# Fitting an antibody to a helical face of N-acetylmuramoyl-L-alanine amidase

This site on N-acetylmuramoyl-L-alanine amidase mixes small and hydrophobic residues with lysines, glutamates and an arginine, spread over a helix and its neighbouring segments. An antibody Fv has to cover the nonpolar surface while leaving each charge with water or a partner. All structures and binding effects here come from computation rather than measurement.

Target sequence: MRKIEKIIIHCSATPPQSDIGVREIDMWHKERGWKGCGYHYVIKRDGEIQKGRGVEEIGAHTKGFNAKSIGICLVGGVDKNGKARDTKTQKQEASLRALLGELTEEFKGAEVLGHRDLDPNKECPSFDVRRWLNV

Starting Fv: VH: QVQLVQSGAEVKKPGASVKVSCKAFGYLNKYAAIHWVRQAPGQGLEWVGWISFGNGGTNYAQKFQGRVTMTRDTSISTAYMELSRLRSDDTAVYYCARGWFGASYLNIWGQGTMVTVSS VL: DIQMTQSPSSVSASVGDRVTIACRASESVSAFLNWYQQRPGKAPQLLIYAASNLRSGVPSRFSGSGSGTDFTLTINSLQPEDFATYYCQQSSNSELTFGGGTKLEIK

Computed backbone of the complex, before any changes:
Amino acid sequence: MRKIEKIIIHCSATPPQSDIGVREIDMWHKERGWKGCGYHYVIKRDGEIQKGRGVEEIGAHTKGFNAKSIGICLVGGVDKNGKARDTKTQKQEASLRALLGELTEEFKGAEVLGHRDLDPNKECPSFDVRRWLNV
Amino acid sequence: QVQLVQSGAEVKKPGASVKVSCKAFGYLNKYAAIHWVRQAPGQGLEWVGWISFGNGGTNYAQKFQGRVTMTRDTSISTAYMELSRLRSDDTAVYYCARGWFGASYLNIWGQGTMVTVSS
Amino acid sequence: DIQMTQSPSSVSASVGDRVTIACRASESVSAFLNWYQQRPGKAPQLLIYAASNLRSGVPSRFSGSGSGTDFTLTINSLQPEDFATYYCQQSSNSELTFGGGTKLEIK
Repeated sequence: MRKIEKIIIHCSATPPQSDIGVREIDMWHKERGWKGCGYHYVIKRDGEIQKGRGVEEIGAHTKGFNAKSIGICLVGGVDKNGKARDTKTQKQEASLRALLGELTEEFKGAEVLGHRDLDPNKECPSFDVRRWLNV
Repeated sequence: QVQLVQSGAEVKKPGASVKVSCKAFGYLNKYAAIHWVRQAPGQGLEWVGWISFGNGGTNYAQKFQGRVTMTRDTSISTAYMELSRLRSDDTAVYYCARGWFGASYLNIWGQGTMVTVSS
Repeated sequence: DIQMTQSPSSVSASVGDRVTIACRASESVSAFLNWYQQRPGKAPQLLIYAASNLRSGVPSRFSGSGSGTDFTLTINSLQPEDFATYYCQQSSNSELTFGGGTKLEIK
């Protein structure tokens, strides 16, 4: 079993009207030459939680951190003009909080953070995860 | 599996205080919030408030502001609710329950503590 | 403070029946609506979170739907263990509120 130290929140960098999920992300990641979806979970605009890569598999979502982390992708993260924006729907927020509860119980000691907390050149996931957690 | 075990039943007179404990067995991390919910005999559920296990921050229902104090001791994985200036309509079963990231949903509940307030 | 109104307050039904319980919020709670089951003498147990997500281990005969102000809990093919009181609860703001409960009794 992989030791998980971090649960890293990402966005797909797609506008609010894009109706995508794990199938589209899997296709895009295969076009990059990857095994498929690099995230372990994808949360659609309507809050549906989809499974991507299995949790025992190393993801492809955060350079330098994939081996000991779980990647969660929120579909969205930019406005209609492509500018980074917190576009989380309320259903996505509810699903994200529930999923994080389950994962932090399963992976004891894992820290929850956003992609931009590990890469200062990134805006992903387009909101401050640590402030949003209020912990 | 996380399990919440509460202190035993209490009988109090009006004007007294009661302090109920809620001990977690199993893993209880800094993202947990412990909520308190009461139920008067034959009545529905009433939320009293919550405490963050990580930072000790609290949020109380307006009805209980000034009479309730919630604390926790992370070294023994225990949360407490103290209700002061008791009156007969405080008679209820008091439950603790675990939620995540503050006030979301309550996925694990203690067994309840009966508090009876009578003269 | 967001008021939650459940209907009906009680319902009599037989094993095998389909039962629907309604919950209405005084203002939008979006999808921040949870359902609990409480058997006599027991603590409540979470059934459904975020309007429609079944908690792990909850039978598939339970389902939830709705958004905004109007929500439903549906039990398909009622079983003997389902005779209990059901509560909705909103968590869209800083003060959680429960509905008044719906008692499901055997006919």

Numbering runs sequentially along each chain, and antibody residues are marked heavy or light. Each design is built on and compared with the reference, the best design so far.

## Design 1: heavy N29S, heavy W100F and light A31V

Heavy N29 hydrogen-bonds to target T104, heavy W100 lies against target G101 and E105, and light A31 meets target K91. Predicted binding is stronger, and this becomes the reference.

Heavy F100 reaches target R97, L100, G101 and L133, so the smaller ring may fit this largely nonpolar patch better. Heavy S29 only grazes target T104, light V31 keeps the lysine contact, and heavy N55 gains a hydrogen bond to the target N134 backbone. No single mutation can take the credit.

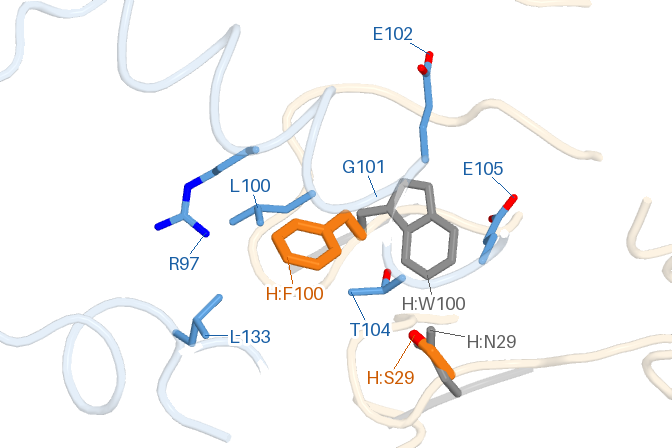
Heavy W100F and N29S near target L100, G101, T104 and L133, with old side chains gray, new ones orange and target residues blue. Here and below, any dashes link polar atoms that lie close in one sampled model; the text counts only contacts that most of the models share.

## Design 2: heavy Y27K and Y31V

Heavy Y27 rests on target K108 and hydrogen-bonds to the G109 backbone. Heavy Y31 covers target T104, V112, L133 and V135 and hydrogen-bonds to the V112 backbone. The predicted effect is strongly negative.

No reliable pose emerges. Each tyrosine combines broad packing with a backbone bond, which its replacement probably cannot reproduce, though the two losses cannot be separated.

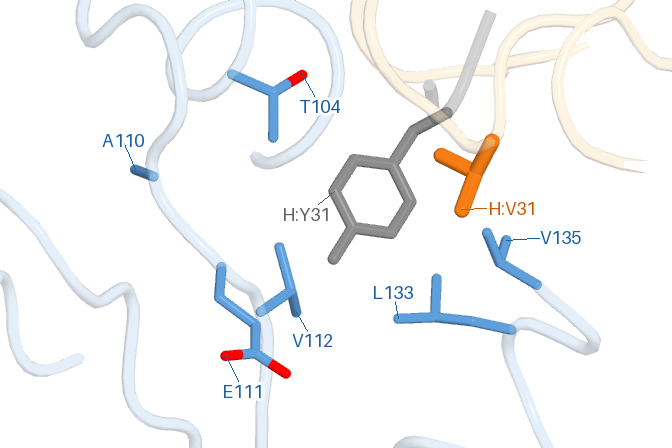
Heavy Y31V, laid onto the reference pose, beside target T104, V112, L133 and V135.

## Design 3: light S30E and F32W

Light S30 hydrogen-bonds to target Q90, and light F32 sits against target Q90 and A94. Together the mutations strengthen predicted binding, and both carry forward.

Light E30 packs against target Q90, while light W32 covers target E93 and A94. The larger ring may suit the open surface around alanine, although its contribution is not isolated. The gain comes despite lost contacts elsewhere, including the heavy N55 hydrogen bond.

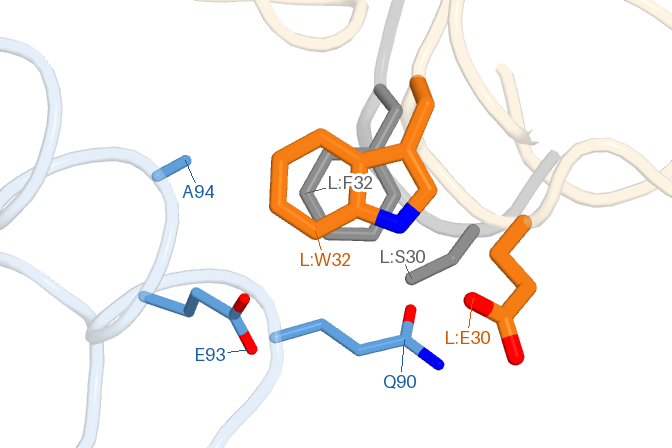
Light F32W and S30E with target Q90, E93 and A94.

## Design 4: heavy Y27Q, heavy F101W and light A50M

Heavy Y27 contacts target E105, K108 and G109, heavy F101 lies on target L100 and L133, and light A50 skims target A94. Predicted binding is far weaker.

The pose is too uncertain to assign contacts. Losing the tyrosine is one plausible cause, and crowding by tryptophan or methionine is another.

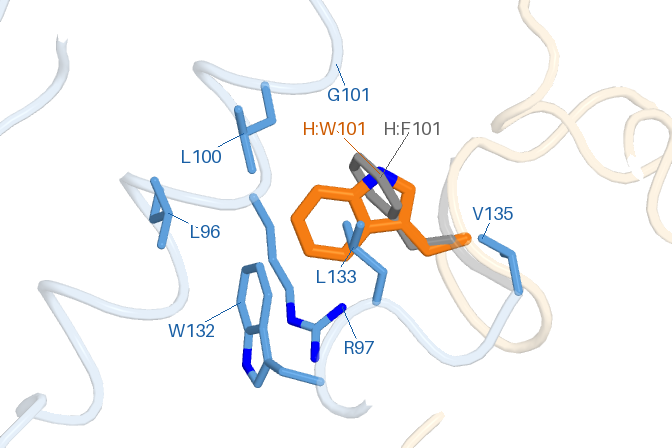
Heavy F101W among target R97, L100, W132 and L133.

## Design 5: heavy S29N and light E30S

These mutations restore starting residues where heavy S29 touches target T104 and light E30 touches target Q90. The predicted effect is negative, so the reference stands.

Both restored residues make only marginal contact with those partners, and heavy Y27 loses target E105 as heavy F100 picks it up. At least one of the undone mutations appears useful, perhaps through closer packing.

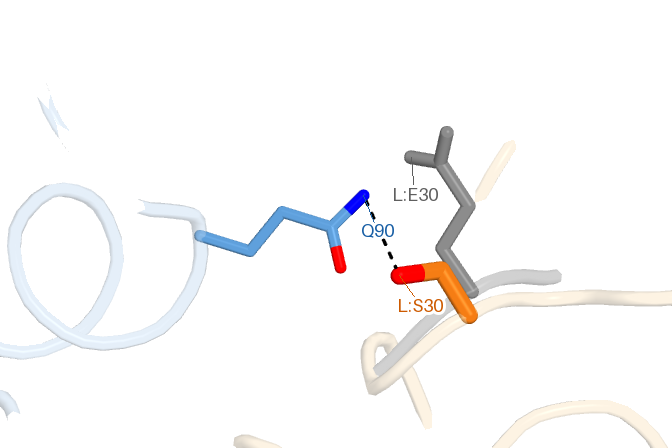
Light E30S beside target Q90.

## Design 6: heavy G57K, heavy F101V and light E30N

Heavy G57 has no lasting target contact, heavy F101 covers target L100 and L133, and light E30 meets target Q90. Predicted binding is about the same, and the mutations are not kept.

Heavy K57 hydrogen-bonds to target N134, and light N30 stays on target Q90. Heavy V101 makes a backbone hydrogen bond to target R97 and touches V135. Heavy F100 takes up target R97, L100 and L133, possibly compensating for the missing ring.

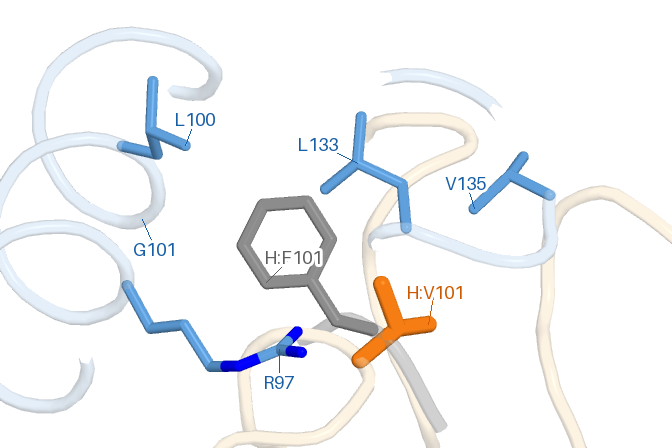
Heavy F101V with target R97, L100, L133 and V135.

## Design 7: heavy Y27D and light N53V

Heavy Y27 lies along target E105 and K108 and bonds to the G109 backbone, while light N53 brushes target A94. The pair has a large negative predicted effect.

The pose shifts, leaving heavy D27 scarcely touching target K108 and light V53 grazing target S95. Aspartate is probably too short to replace tyrosine and may repel target E105. Designs 2, 4 and 7 all remove heavy Y27, which implicates it, although it never changes alone.

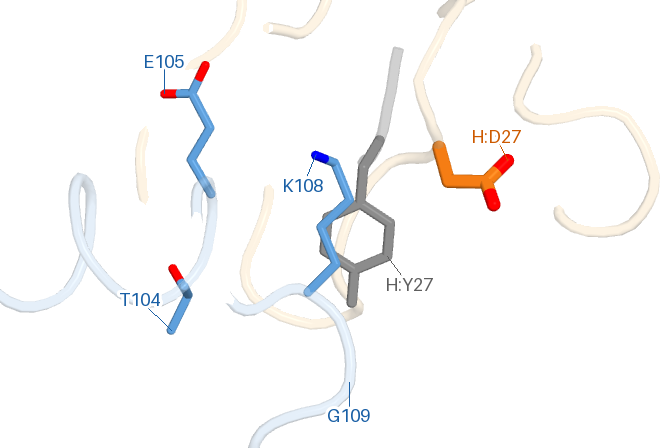
Heavy Y27D near target E105, K108 and G109.

## Design 8: light Y49F

Light Y49, a framework residue, rests against target A98. Removing its hydroxyl makes predicted binding weaker.

Light F49 keeps that contact, and heavy R98 gains packing against target E105, so the contacts do not explain the loss.

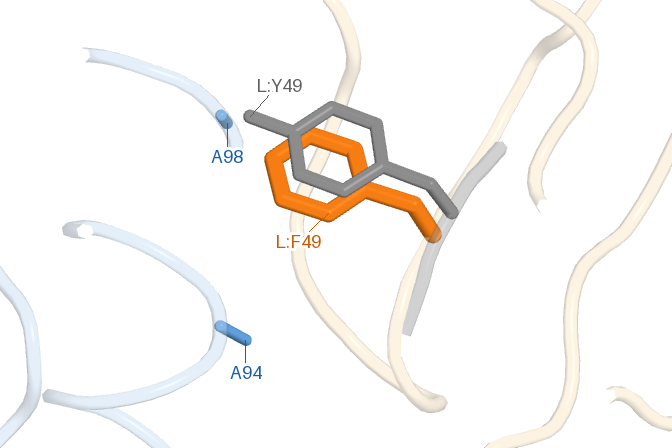
Light Y49F beside target A94 and A98.

## Design 9: light N53I

Light N53 has only a glancing contact with target A94. With isoleucine in its place, the predicted effect is negative.

Light I53 just reaches target K91 and S95. It may give up a well-hydrated amide without burying enough hydrophobic surface in return.

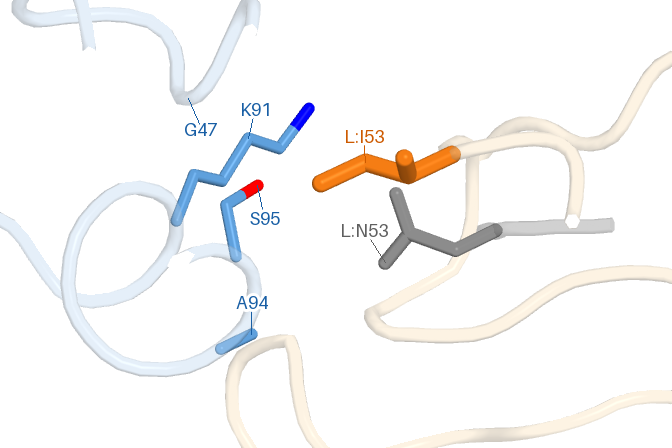
Light N53I with target G47, K91, A94 and S95.

## Design 10: light S52D

Light S52 makes no consistent contact with the target. Predicted binding is stronger with aspartate, which joins the reference.

Light D52 forms a salt bridge with target K91, and heavy F101 gains contact with target R97. Pairing the lysine's positive charge with a carboxylate is the likely source of the gain.

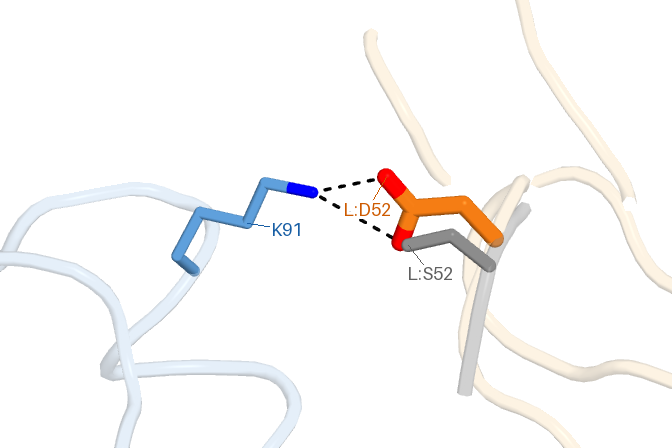
Light S52D beside target K91.

## Design 11: heavy G57K and F101V

Heavy G57 has no stable partner, while heavy F101 now spans target R97, L100 and L133. The predicted effect is roughly neutral, and the reference stays.

Heavy V101 trades that packing for a backbone hydrogen bond to target R97. Heavy K57 and N55 both hydrogen-bond to target N134. The new polar contacts may offset the lost ring, so this does not show that valine alone is harmless.

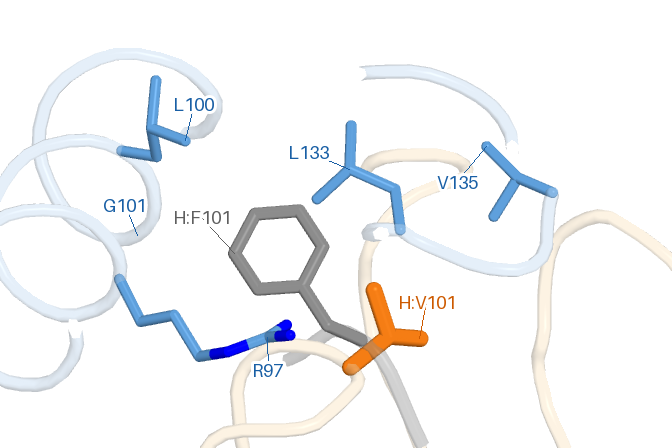
Heavy F101V near target R97, L100, G101 and L133.

## Design 12: light N53I

Light N53, now next to light D52, still grazes target A94. In this setting, isoleucine weakens predicted binding.

Light I53 makes the same faint contact, again suggesting a hydrophobic side chain with little to bury against.

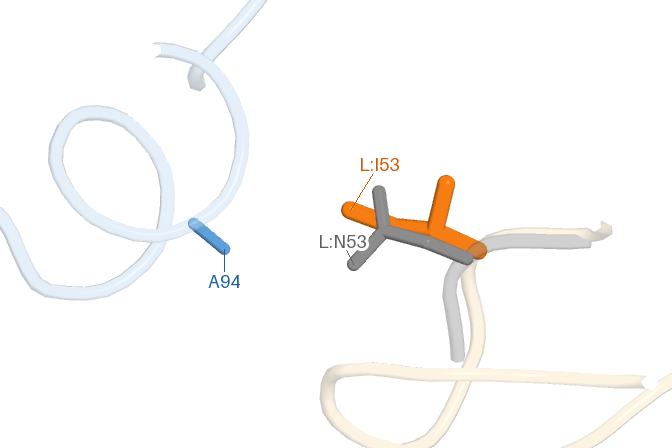
Light N53I beside target A94.

## Design 13: light E30S and N53K

Light E30 and N53 lightly touch target Q90 and A94, respectively. Predicted binding comes out weaker.

Light K53 hydrogen-bonds to target S95 and light S30 stays marginal, but the pose moves. Heavy S29 loses target T104, and light V31 loses target Q90. Making this region more positive may be unfavorable near target K91.

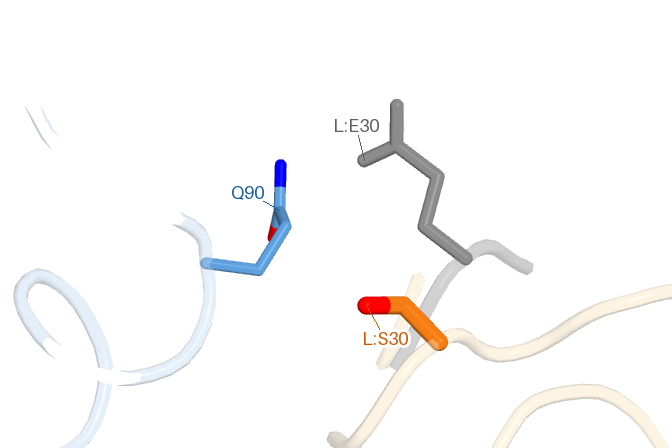
Light E30S with target Q90.

## Design 14: heavy G99S

Heavy G99 sits in CDR-H3 without a persistent target contact. The predicted effect is positive, and serine carries forward.

Heavy S99 has no steady partner either, but heavy F101 gains packing against target G101. Serine is less flexible than glycine and may help hold the loop in a useful shape.

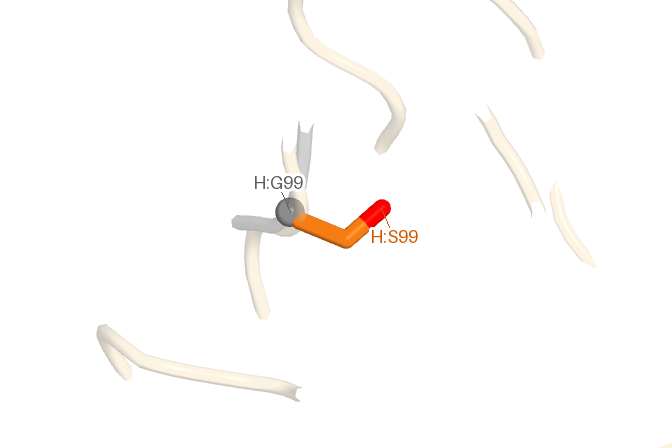
Heavy G99S, with no target residue close enough to draw.

## Design 15: heavy Y105M, heavy L106F and light N53I

Heavy Y105 skims target A98, while heavy L106 and light N53 have no regular contacts. Predicted binding is essentially unchanged, so the reference remains.

Heavy M105 packs against target A98, light I53 meets target G47 and K91, and heavy F106 finds no partner. Heavy R98 gains a hydrogen bond to the target G101 backbone, and heavy F100 takes over target R97 and L100 from heavy F101. Gains and losses may cancel.

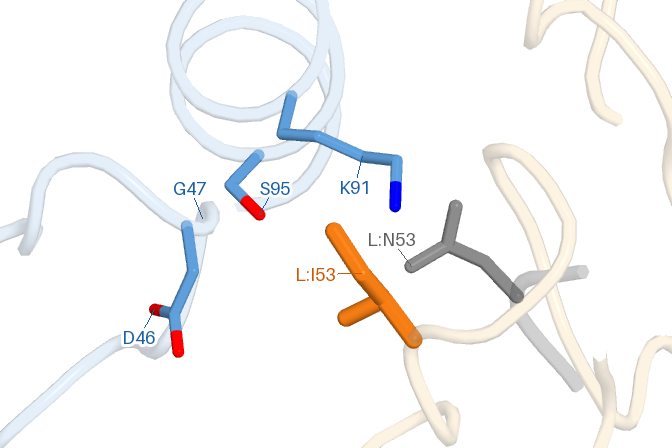
Light N53I among target D46, G47, K91 and S95.

## Design 16: heavy A32S and light N53I

Neither heavy A32 nor light N53 holds a steady target contact. Changing both has a negative predicted effect.

Heavy S32 stays unengaged, and light I53 only brushes target K91, A94 and S95. Heavy Y27 loses target E105, and heavy F101 cedes target R97 and L100 to heavy F100. Isoleucine is the likelier cause, given designs 9 and 12.

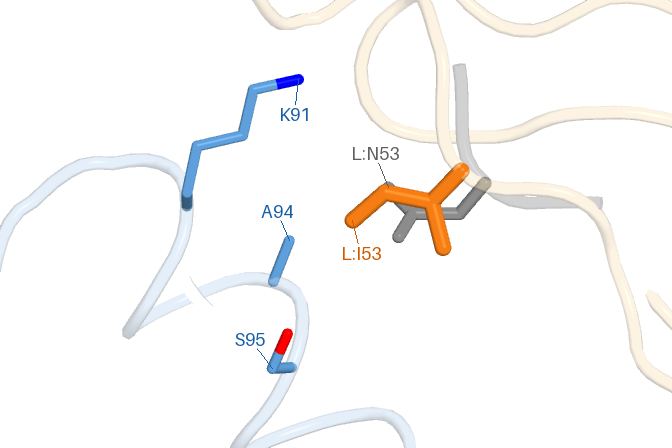
Light N53I near target K91, A94 and S95.

## The overall best design

Design 14 is the best, with far stronger predicted binding than the start and a confidently modelled interface. It carries heavy N29S, G99S and W100F, and light S30E, A31V, F32W and S52D.

Final Fv: VH: QVQLVQSGAEVKKPGASVKVSCKAFGYLSKYAAIHWVRQAPGQGLEWVGWISFGNGGTNYAQKFQGRVTMTRDTSISTAYMELSRLRSDDTAVYYCARSFFGASYLNIWGQGTMVTVSS VL: DIQMTQSPSSVSASVGDRVTIACRASESVEVWLNWYQQRPGKAPQLLIYAADNLRSGVPSRFSGSGSGTDFTLTINSLQPEDFATYYCQQSSNSELTFGGGTKLEIK

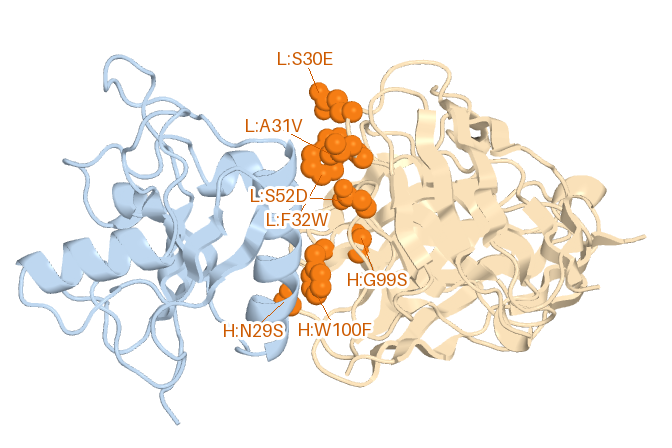
The final complex, with the target pale blue, the antibody pale orange and side chains that differ from the start as orange spheres.

## What this target wants

The predictions favor tyrosines at heavy 27 and 31, where ring packing accompanies hydrogen bonds to the target backbone at G109 and V112. They favor phenylalanines at heavy 100 and 101 around target L100, G101 and L133, with either ring able to cover the leucines. Serine at heavy 99 appears to support this loop indirectly.

Charges are best matched, with heavy R98 against target E105 and light D52 against target K91. Along the helix, the favored design places light W32 over target E93 and A94, light Y49 on target A98, light E30 and V31 at target Q90, and heavy S29 at target T104. The mutations among these helix-packing residues are supported only in combination.

The predictions argue most strongly against designs that replace heavy Y27. They also disfavor removing the hydroxyl of light Y49 and replacing the neutral, polar light N53, where no design with a hydrophobic or positive side chain improves predicted binding.